Nanobody design review: a COQ10 START domain protein

The target is the Coenzyme Q-binding protein COQ10 START domain-containing protein from Pseudomonadota.

Target sequence: MDKEIKFSKVLNVSQKKAFEVVSNFEKYKEFIPGCKNSSLIERKHSVEVGCLEFNILGKEYYIESKNILSEDSIEINQIKGPFENFKGTWMVKKENDDSCKIDFHASFRLPFLLNALTPQPLIDKFSNVVIDSFIKRVI

Starting nanobody, numbered sequentially rather than by an antibody scheme: EVQLVESGGGLVQAGESLRLSCAASGSTFPPEYMGWYRQPPGKQREGVAAITSDGIIEYAESVKGRFAISKANAKNTVYLQMNSLRPEDTAVYYCKVIISGRSYWGQGTQVTVSS

Backbone model:
Amino acid sequence: MDKEIKFSKVLNVSQKKAFEVVSNFEKYKEFIPGCKNSSLIERKHSVEVGCLEFNILGKEYYIESKNILSEDSIEINQIKGPFENFKGTWMVKKENDDSCKIDFHASFRLPFLLNALTPQPLIDKFSNVVIDSFIKRVI
Amino acid sequence: EVQLVESGGGLVQAGESLRLSCAASGSTFPPEYMGWYRQPPGKQREGVAAITSDGIIEYAESVKGRFAISKANAKNTVYLQMNSLRPEDTAVYYCKVIISGRSYWGQGTQVTVSS
């Protein structure tokens, strides 16, 4: 069964400010819980390849992704990491000059056995912590 | 660099057995997860069996009671004993390991079960 993350919220900040935070991959280590490293491997036009390293409850995780950026969206595709069939998207839409709507959608599987051991409510709990960190960074 | 080598596949008759092995080399750390997946002809890759470093084991329902996973920690090797094979078990079998939070896949080994 695929796991899913869906988040949507209107924030009282400009679209440009919110997009700058979600798109600035190299700064994630400054505010994302458990993130020990966030590095850019390559940038070519609107395509970025980067990696994240996490320590969560004493366990190490390494994720490498290919991100395709536009003016209001980021498409995230895992190159290396723990997820199977990962697809993720940020959308940051302008509502007016001082507000925007932020949407994040992701779907993925975890490795066999681990996917069964990790129920959707646990995914929701962890993802809410990470999303709250993004929101705090934006405001 | 971590490398995985699967072996033990082949052509067998229905009801026979095969034992697959997958050896992980190129790392100083033992795997925290070792698993077997298979890709049947024209279908998506699916999980078959897995074992964690803590000894938690899981099987796909279609293979429970017929397949057994085990590991040799000293060799960083995982095994899949496949008994009572059926034509529907025909697939390319892949091993997957997780070492220090990174996932690695083997190249795959063909198992063909004729009726």
């Amino acid at each position: 069964m695929d796991k899913e993350i869906k988040f949507s919220k209107v924030l009282n900040v400009s679209q440009k400010k919110a997009f700058e935070v979600v798109s600035n991959f190299e700064k994630y280590k400054e505010f994302i819980p458990g993130c020990k490293n966030s590095s850019l491997i390559e940038r070519k036009h609107s395509v970025e390849v980067g990696c994240l390293e996490f320590n969560i409850l004493g366990k190490e995780y390494y994720i490498e992704s290919k991100n395709i950026l536009s003016e209001d969206s980021i498409e995230i595709n895992q190159i290396k990491g723990p997820f199977e069939n990962f697809k993720g998207t940020w959308m940051v839409k302008k509502e007016n000059d001082d507000s925007c709507k932020i949407d994040f959608h992701a779907s993925f599987r975890l490795p066999f056995l681990l996917n069964a051991l990790t129920p959707q409510p646990l995914i929701d709990k962890f993802s809410n912590v990470v999303i709250d960190s993004f929101i705090k960074r934006v405001i | 660099e971590v490398q995985l080598v699967e072996s033990g596949g082949g052509l067998v008759q229905a009801g026979e057995s095969l034992r697959l092995s997958c050896a992980a080399s190129g790392s100083t750390f033992p795997p925290e997860y070792m698993g077997w997946y298979r890709q049947p002809p024209g279908k998506q890759r699916e999980g078959v069996a897995a074992i964690t470093s803590d000894g938690i084991i899981e099987y796909a329902e279609s293979v429970k009671g017929r397949f057994a996973i085990s590991k040799a920690n000293a060799k960083n090797t995982v095994y899949l004993q496949m008994n009572s094979l059926r034509p529907e078990d025909t697939a390319v079998y892949y091993c997957k390991v997780i070492i220090s939070g990174r996932s690695y896949w083997g190249q795959g080994t063909q198992v063909t079960v004729s009726s």

Every structure and binding outcome described here comes from prediction, and none has been measured.

The first variant makes the edit I57W in the binder's CDR2, where isoleucine only grazes target L113. Compared with the parent sequence, meaning the best design so far, it ranks about equally for predicted binding. Tryptophan also just brushes L113, while binder T52 stops packing against that leucine. The larger ring apparently finds no useful surface, and the edit is not kept.

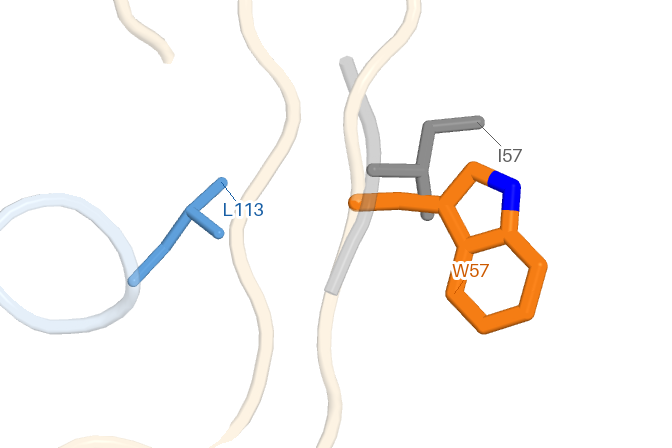
I57W beside target L113, with the old side chain in gray, the new one in orange and the target in blue. Each close-up shows one of several predicted models, with close polar atoms joined by dashes; the text follows the consensus of the predictions, so the two can differ.

I98Y and G101R come together in CDR3. Binder I98 lightly touches target P111 and L114, and G101 skims target E60, Y61 and Y62. The pair is a predicted regression from the parent sequence and is dropped. The variant cannot be placed on the target with confidence, so its contacts are unknown. Two larger side chains may crowd the loop, or the glycine's flexibility may matter, but neither edit can be singled out.

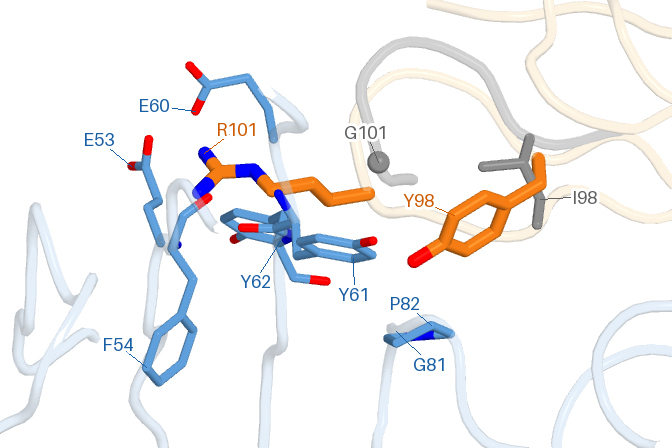
G101R and I98Y laid onto the earlier design's pose, with target E53, F54, E60, Y61, Y62, G81 and P82.

I57R puts a positive charge in place of the CDR2 isoleucine at the edge of target L113. On this prediction, binding would be about the same. Arginine makes no consistent contact with the target, suggesting that position 57 is too peripheral for its chemistry to count for much. The parent sequence keeps I57.

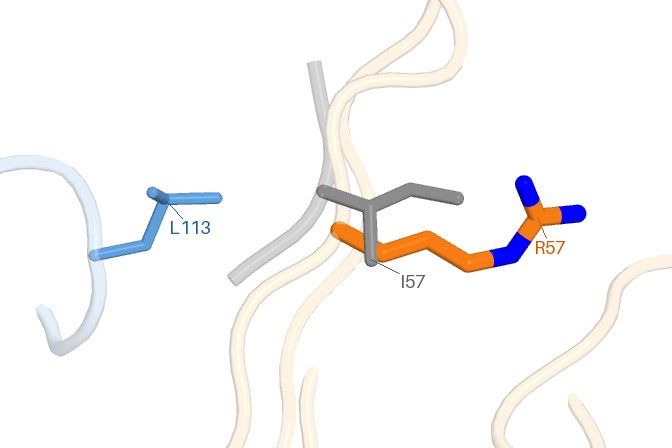
I57R, shown with target L113.

Y33E changes a CDR1 tyrosine that lies against target P111, F112 and L114 and hydrogen bonds to the F112 backbone. Adding this edit is expected to make binding far weaker. No reliable bound arrangement emerges. Glutamate probably sacrifices the ring's packing while bringing a charge into a nonpolar patch, where shedding water is costly. Y33 stays.

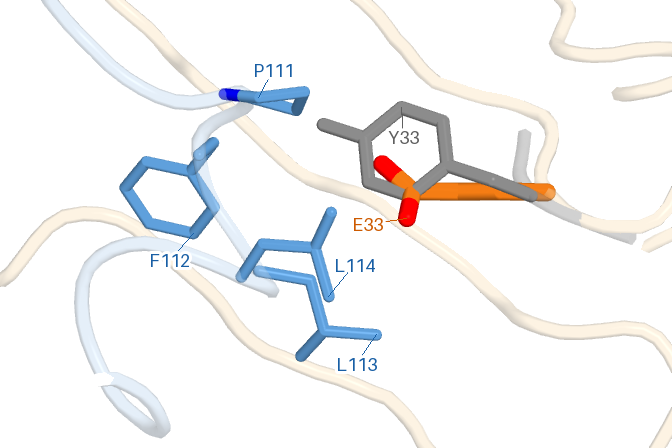
Y33E with target P111, F112, L113 and L114.

Y59F in CDR2 is paired with S103A in CDR3. Binder Y59 has marginal contact with target F112, as S103 does with target G81 and P82. With both in place, the binder is predicted to bind about as well as the parent sequence. The new residues keep those faint contacts, and binder T52 loses its packing on target L113. Each edit removes a hydroxyl that seems to contribute little, and neither is carried forward.

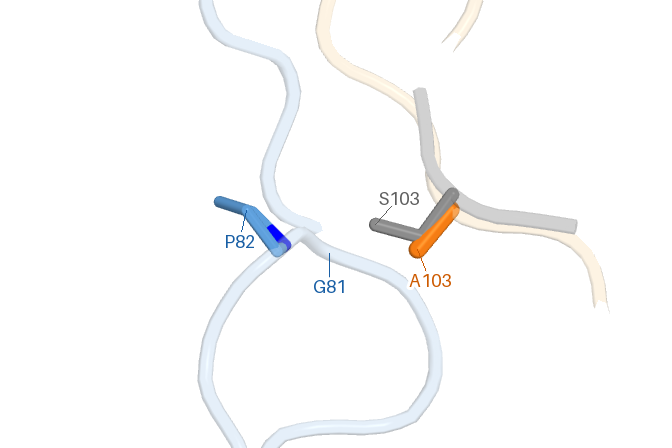
S103A with target G81 and P82.

Y33R and I98V replace the tyrosine seated on target P111, F112 and L114 and the CDR3 isoleucine that brushes P111 and L114. Swapped into the parent sequence, they severely impair modelled binding, and both are discarded. The binder's placement becomes uncertain. Given Y33E, exchanging the ring for a charged side chain is the likelier cause, although the valine's effect cannot be separated.

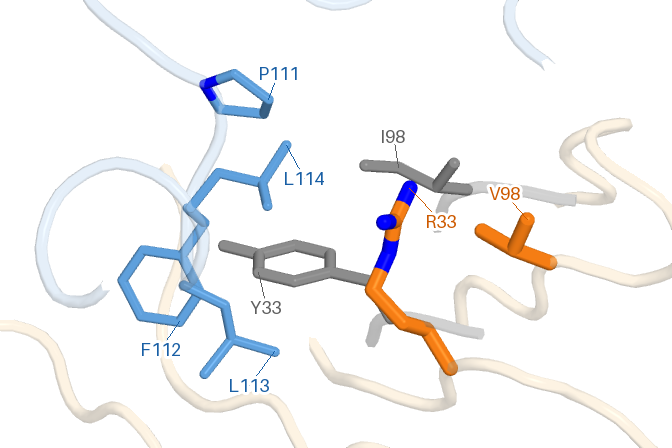
Y33R and I98V with target P111, F112, L113 and L114.

I57M and R102I change the isoleucine bordering target L113 and a CDR3 arginine that rests against target Y62. Set against the parent sequence, this variant ranks about equally for predicted binding. Methionine still only grazes L113, isoleucine takes over the packing on Y62, and binder A50 no longer packs against target F112. The Y62 contact seems to need nonpolar surface more than a charge. Neither edit is kept.

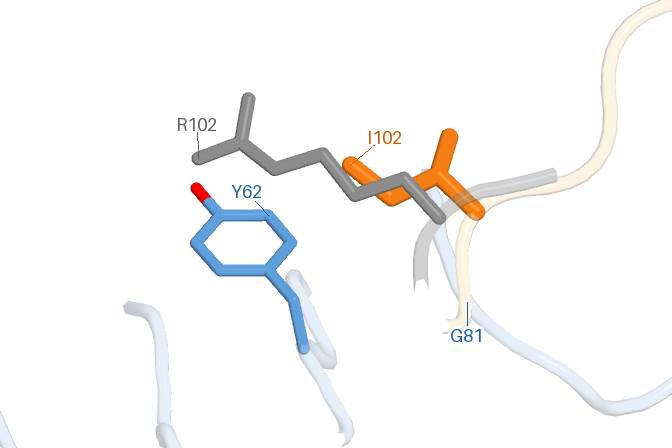
R102I with target Y62 and G81.

S103Q lengthens the CDR3 serine that scarcely reaches target G81 and P82. The edit is a predicted improvement on the parent sequence. Glutamine packs against both residues and hydrogen bonds to their backbone, though binder A50 loses its packing on target F112. Since alanine left the contact faint, the likely advantage is reach: a longer side chain brings both surface and an amide to this target loop. S103Q joins the parent sequence.

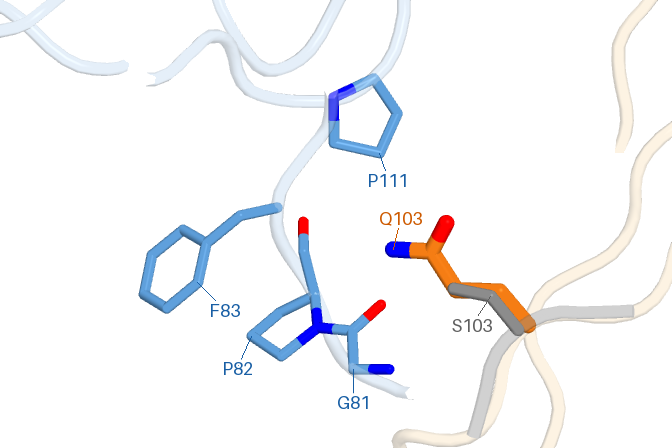
S103Q with target G81, P82, F83 and P111.

Y33F removes only the hydroxyl from the tyrosine that sits on target P111, F112 and L114 and bonds to the F112 backbone. On this prediction, binding would be far weaker. No dependable model of the complex results, even though the aromatic ring remains. This suggests that the hydroxyl's hydrogen bond is needed along with the packing, and the edit is dropped.

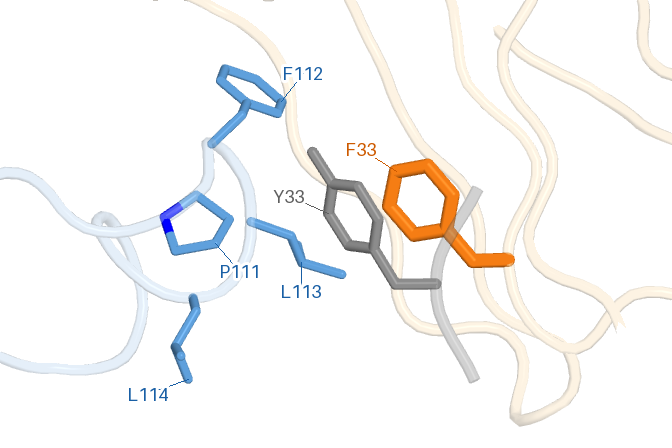
Y33F with target P111, F112, L113 and L114.

K96R exchanges one positive residue for another in CDR3, where lysine forms a salt bridge with target E84. Adding it is expected to make binding tighter. Arginine keeps that bridge, hydrogen bonds to the backbone of target P82 and packs against P111, probably because its broad, flat guanidinium group can serve several partners at once. Contacts also shift along the loop. Binder S100 and R102 gain backbone hydrogen bonds with target E60, R102 trades its packing on target Y62 for a salt bridge with target E53, and binder Q103 loses its hydrogen bonds to target G81 and P82. K96R is carried forward.

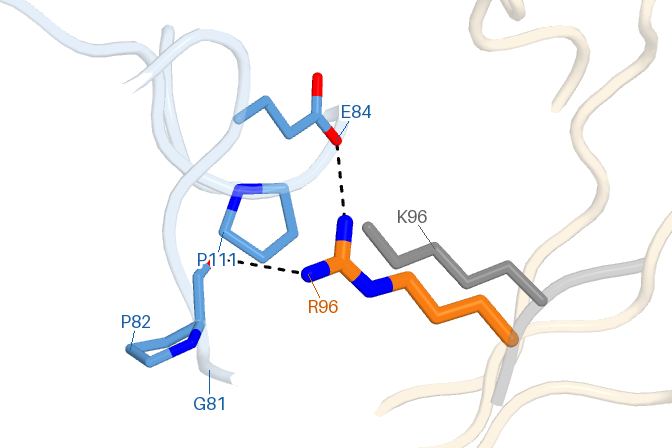
K96R with target G81, P82, E84 and P111.

Y33W and Y59D replace two binder tyrosines, the first lying on target P111, F112 and L114 and the second just touching F112. With both in place, the binder is predicted to bind far worse, and its position on the target is unresolved. Tryptophan is bulkier than tyrosine and probably cannot reproduce its hydrogen bond, though a new charge near F112 could also contribute. Both edits are discarded.

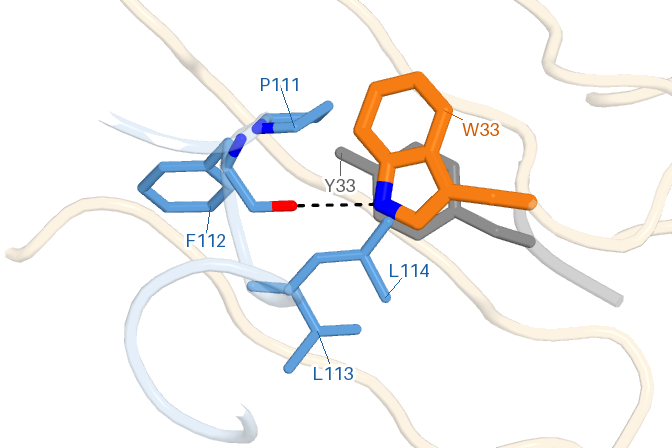
Y33W with target P111, F112, L113 and L114.

Y33F is tried again, now alongside binder R96 and Q103, with the tyrosine still packed against target P111, F112 and L114 and bonded to the F112 backbone. Swapped into this parent sequence, it severely impairs modelled binding, again leaving no trustworthy placement. The CDR3 gains apparently cannot make up for the missing hydroxyl, so Y33 stays.

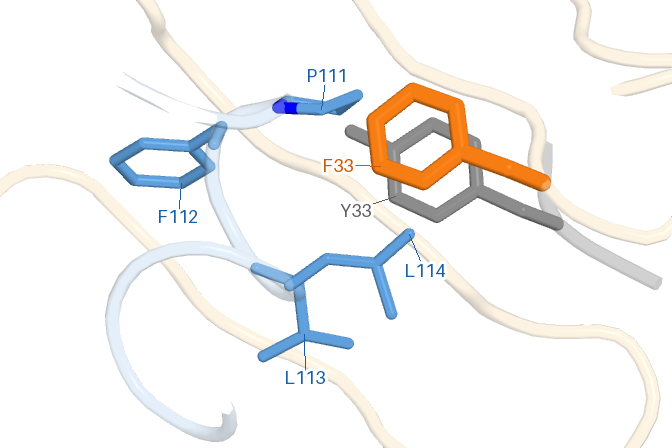
Y33F, shown with target P111, F112, L113 and L114.

I51V in CDR2 comes with S100K in CDR3. Binder I51 skims target L113, and S100 shares a backbone hydrogen bond with target E60. Compared with the parent sequence, the variant ranks higher for predicted binding. Valine remains marginal, while lysine makes a salt bridge with E60. Binder G101 gains a backbone hydrogen bond with target Y62, binder R102 leaves E60 to lie against Y62, and binder Q103 gains packing on target G81. The new charge pair and the shifted loop contacts are a plausible explanation, but this variant does not separate the two edits. Both join the parent sequence.

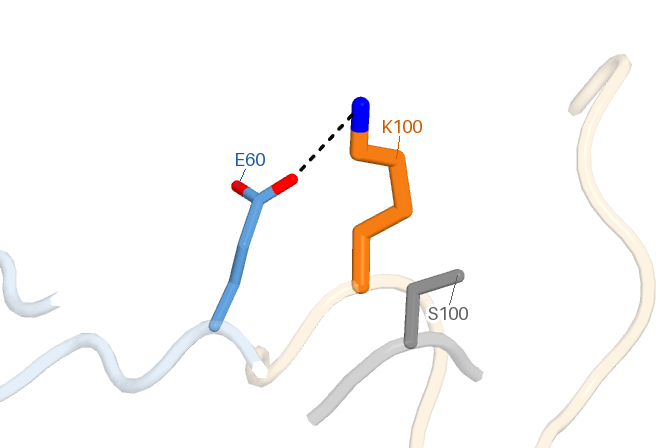
S100K with target E60.

R102K keeps the positive charge at the CDR3 position resting on target Y62. It is a predicted regression from the parent sequence. The new lysine turns to target E60, with packing, a salt bridge and a backbone hydrogen bond, and binder K100 also bonds to the E60 backbone. Meanwhile binder G101 loses its bond with Y62, and binder Q103 its packing on target G81. Drawing the loop toward E60 seems to cost more than the added contacts return. R102 stays.

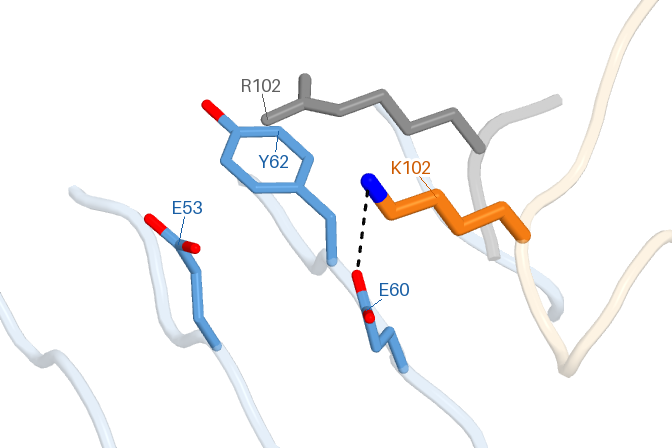
R102K with target E53, E60 and Y62.

K100A trims the binder lysine that pairs with target E60 to a methyl group. On this prediction, binding would be weaker. Alanine makes only a backbone hydrogen bond with E60, as serine did, and the bond between binder G101 and target Y62 disappears. Because binder V51 is still present, this isolates a contribution from the lysine, whose salt bridge may also help align the loop with the target strand. K100 is retained.

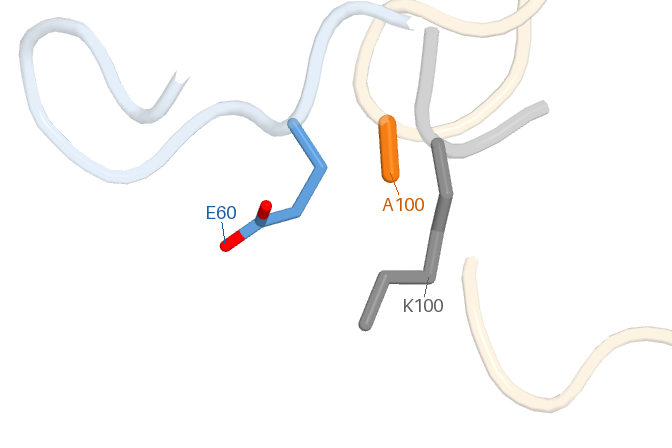
K100A with target E60.

Y33G and E58R remove the side chain seated on target P111, F112 and L114 and reverse the charge of a CDR2 glutamate lying against target F112 and L113. Adding them is expected to make binding far weaker. The complex is too uncertain to read contacts from. Losing both ring and hydroxyl would fit the other results at position 33, so the effect of E58R remains unknown. Neither is kept.

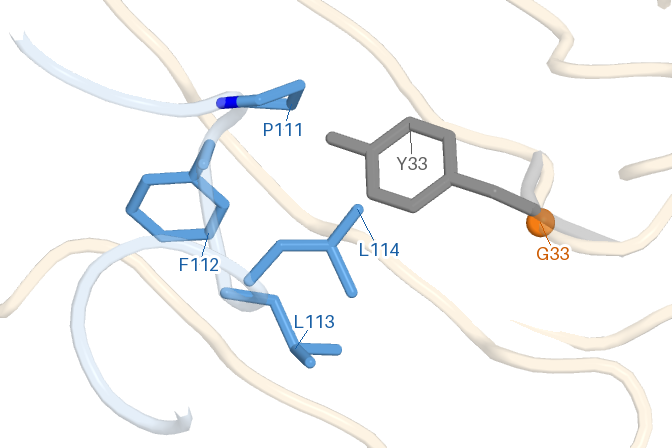
Y33G laid onto the earlier design's pose, with target P111, F112, L113 and L114.

R102H puts a small aromatic ring in place of the arginine against target Y62. With this edit, the binder is predicted to bind about as well as the parent sequence. Histidine keeps the Y62 packing, as isoleucine did earlier, which suggests that this contact matters more than a full positive charge. The parent sequence is unchanged.

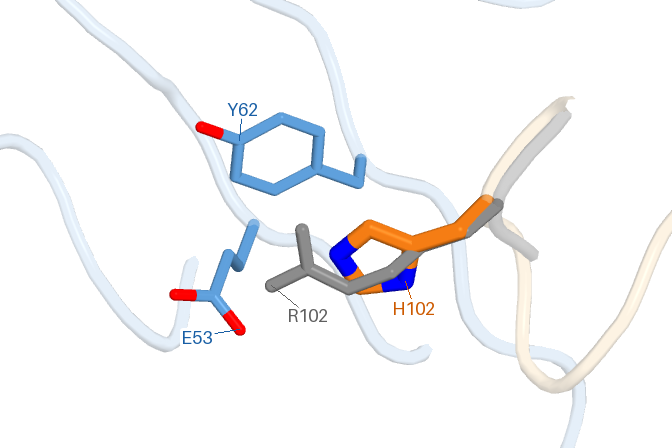
R102H with target E53 and Y62.

The best design overall carries I51V, K96R, S100K and S103Q. Its predicted binding is far better than that of the starting nanobody, and its interface is modelled with confidence.

Final sequence: EVQLVESGGGLVQAGESLRLSCAASGSTFPPEYMGWYRQPPGKQREGVAAVTSDGIIEYAESVKGRFAISKANAKNTVYLQMNSLRPEDTAVYYCRVIIKGRQYWGQGTQVTVSS

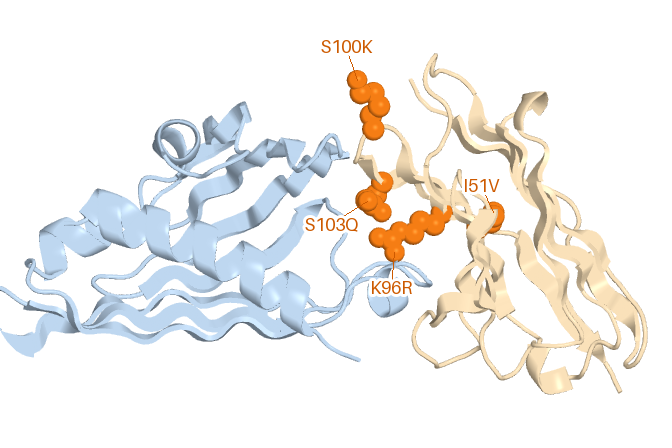
The whole final complex, with the target in pale blue, the binder in pale orange and the side chains that differ from the start as orange spheres.

The predictions favor a binder that covers the target's nonpolar stretch from P111 to L114 and keeps tyrosine at binder position 33, where it supplies both packing and a hydrogen bond to the F112 backbone. Every variant without it fares far worse, even with phenylalanine. Binder Y37 also bonds to that backbone and to target E84, while binder A50, T52, I56, E58 and A60 together cover target F112, L113 and L117. None of these supporting positions is edited alone, so their preferences remain open.

In CDR3, the predictions favor arginine at 96 for target E84, P82 and P111, lysine at 100 for target E60, and the reach of glutamine at 103 for target G81 and P82. Position 102 appears to need a side chain that stays on target Y62, as arginine, histidine and isoleucine do. Glycine at 101 is worth keeping for its backbone bond with Y62, while position 57 offers no computed gain from the residues tried. The predictions argue against replacing Y33, removing the lysine at 100, placing a lysine at 102, or enlarging positions 98 and 101 together.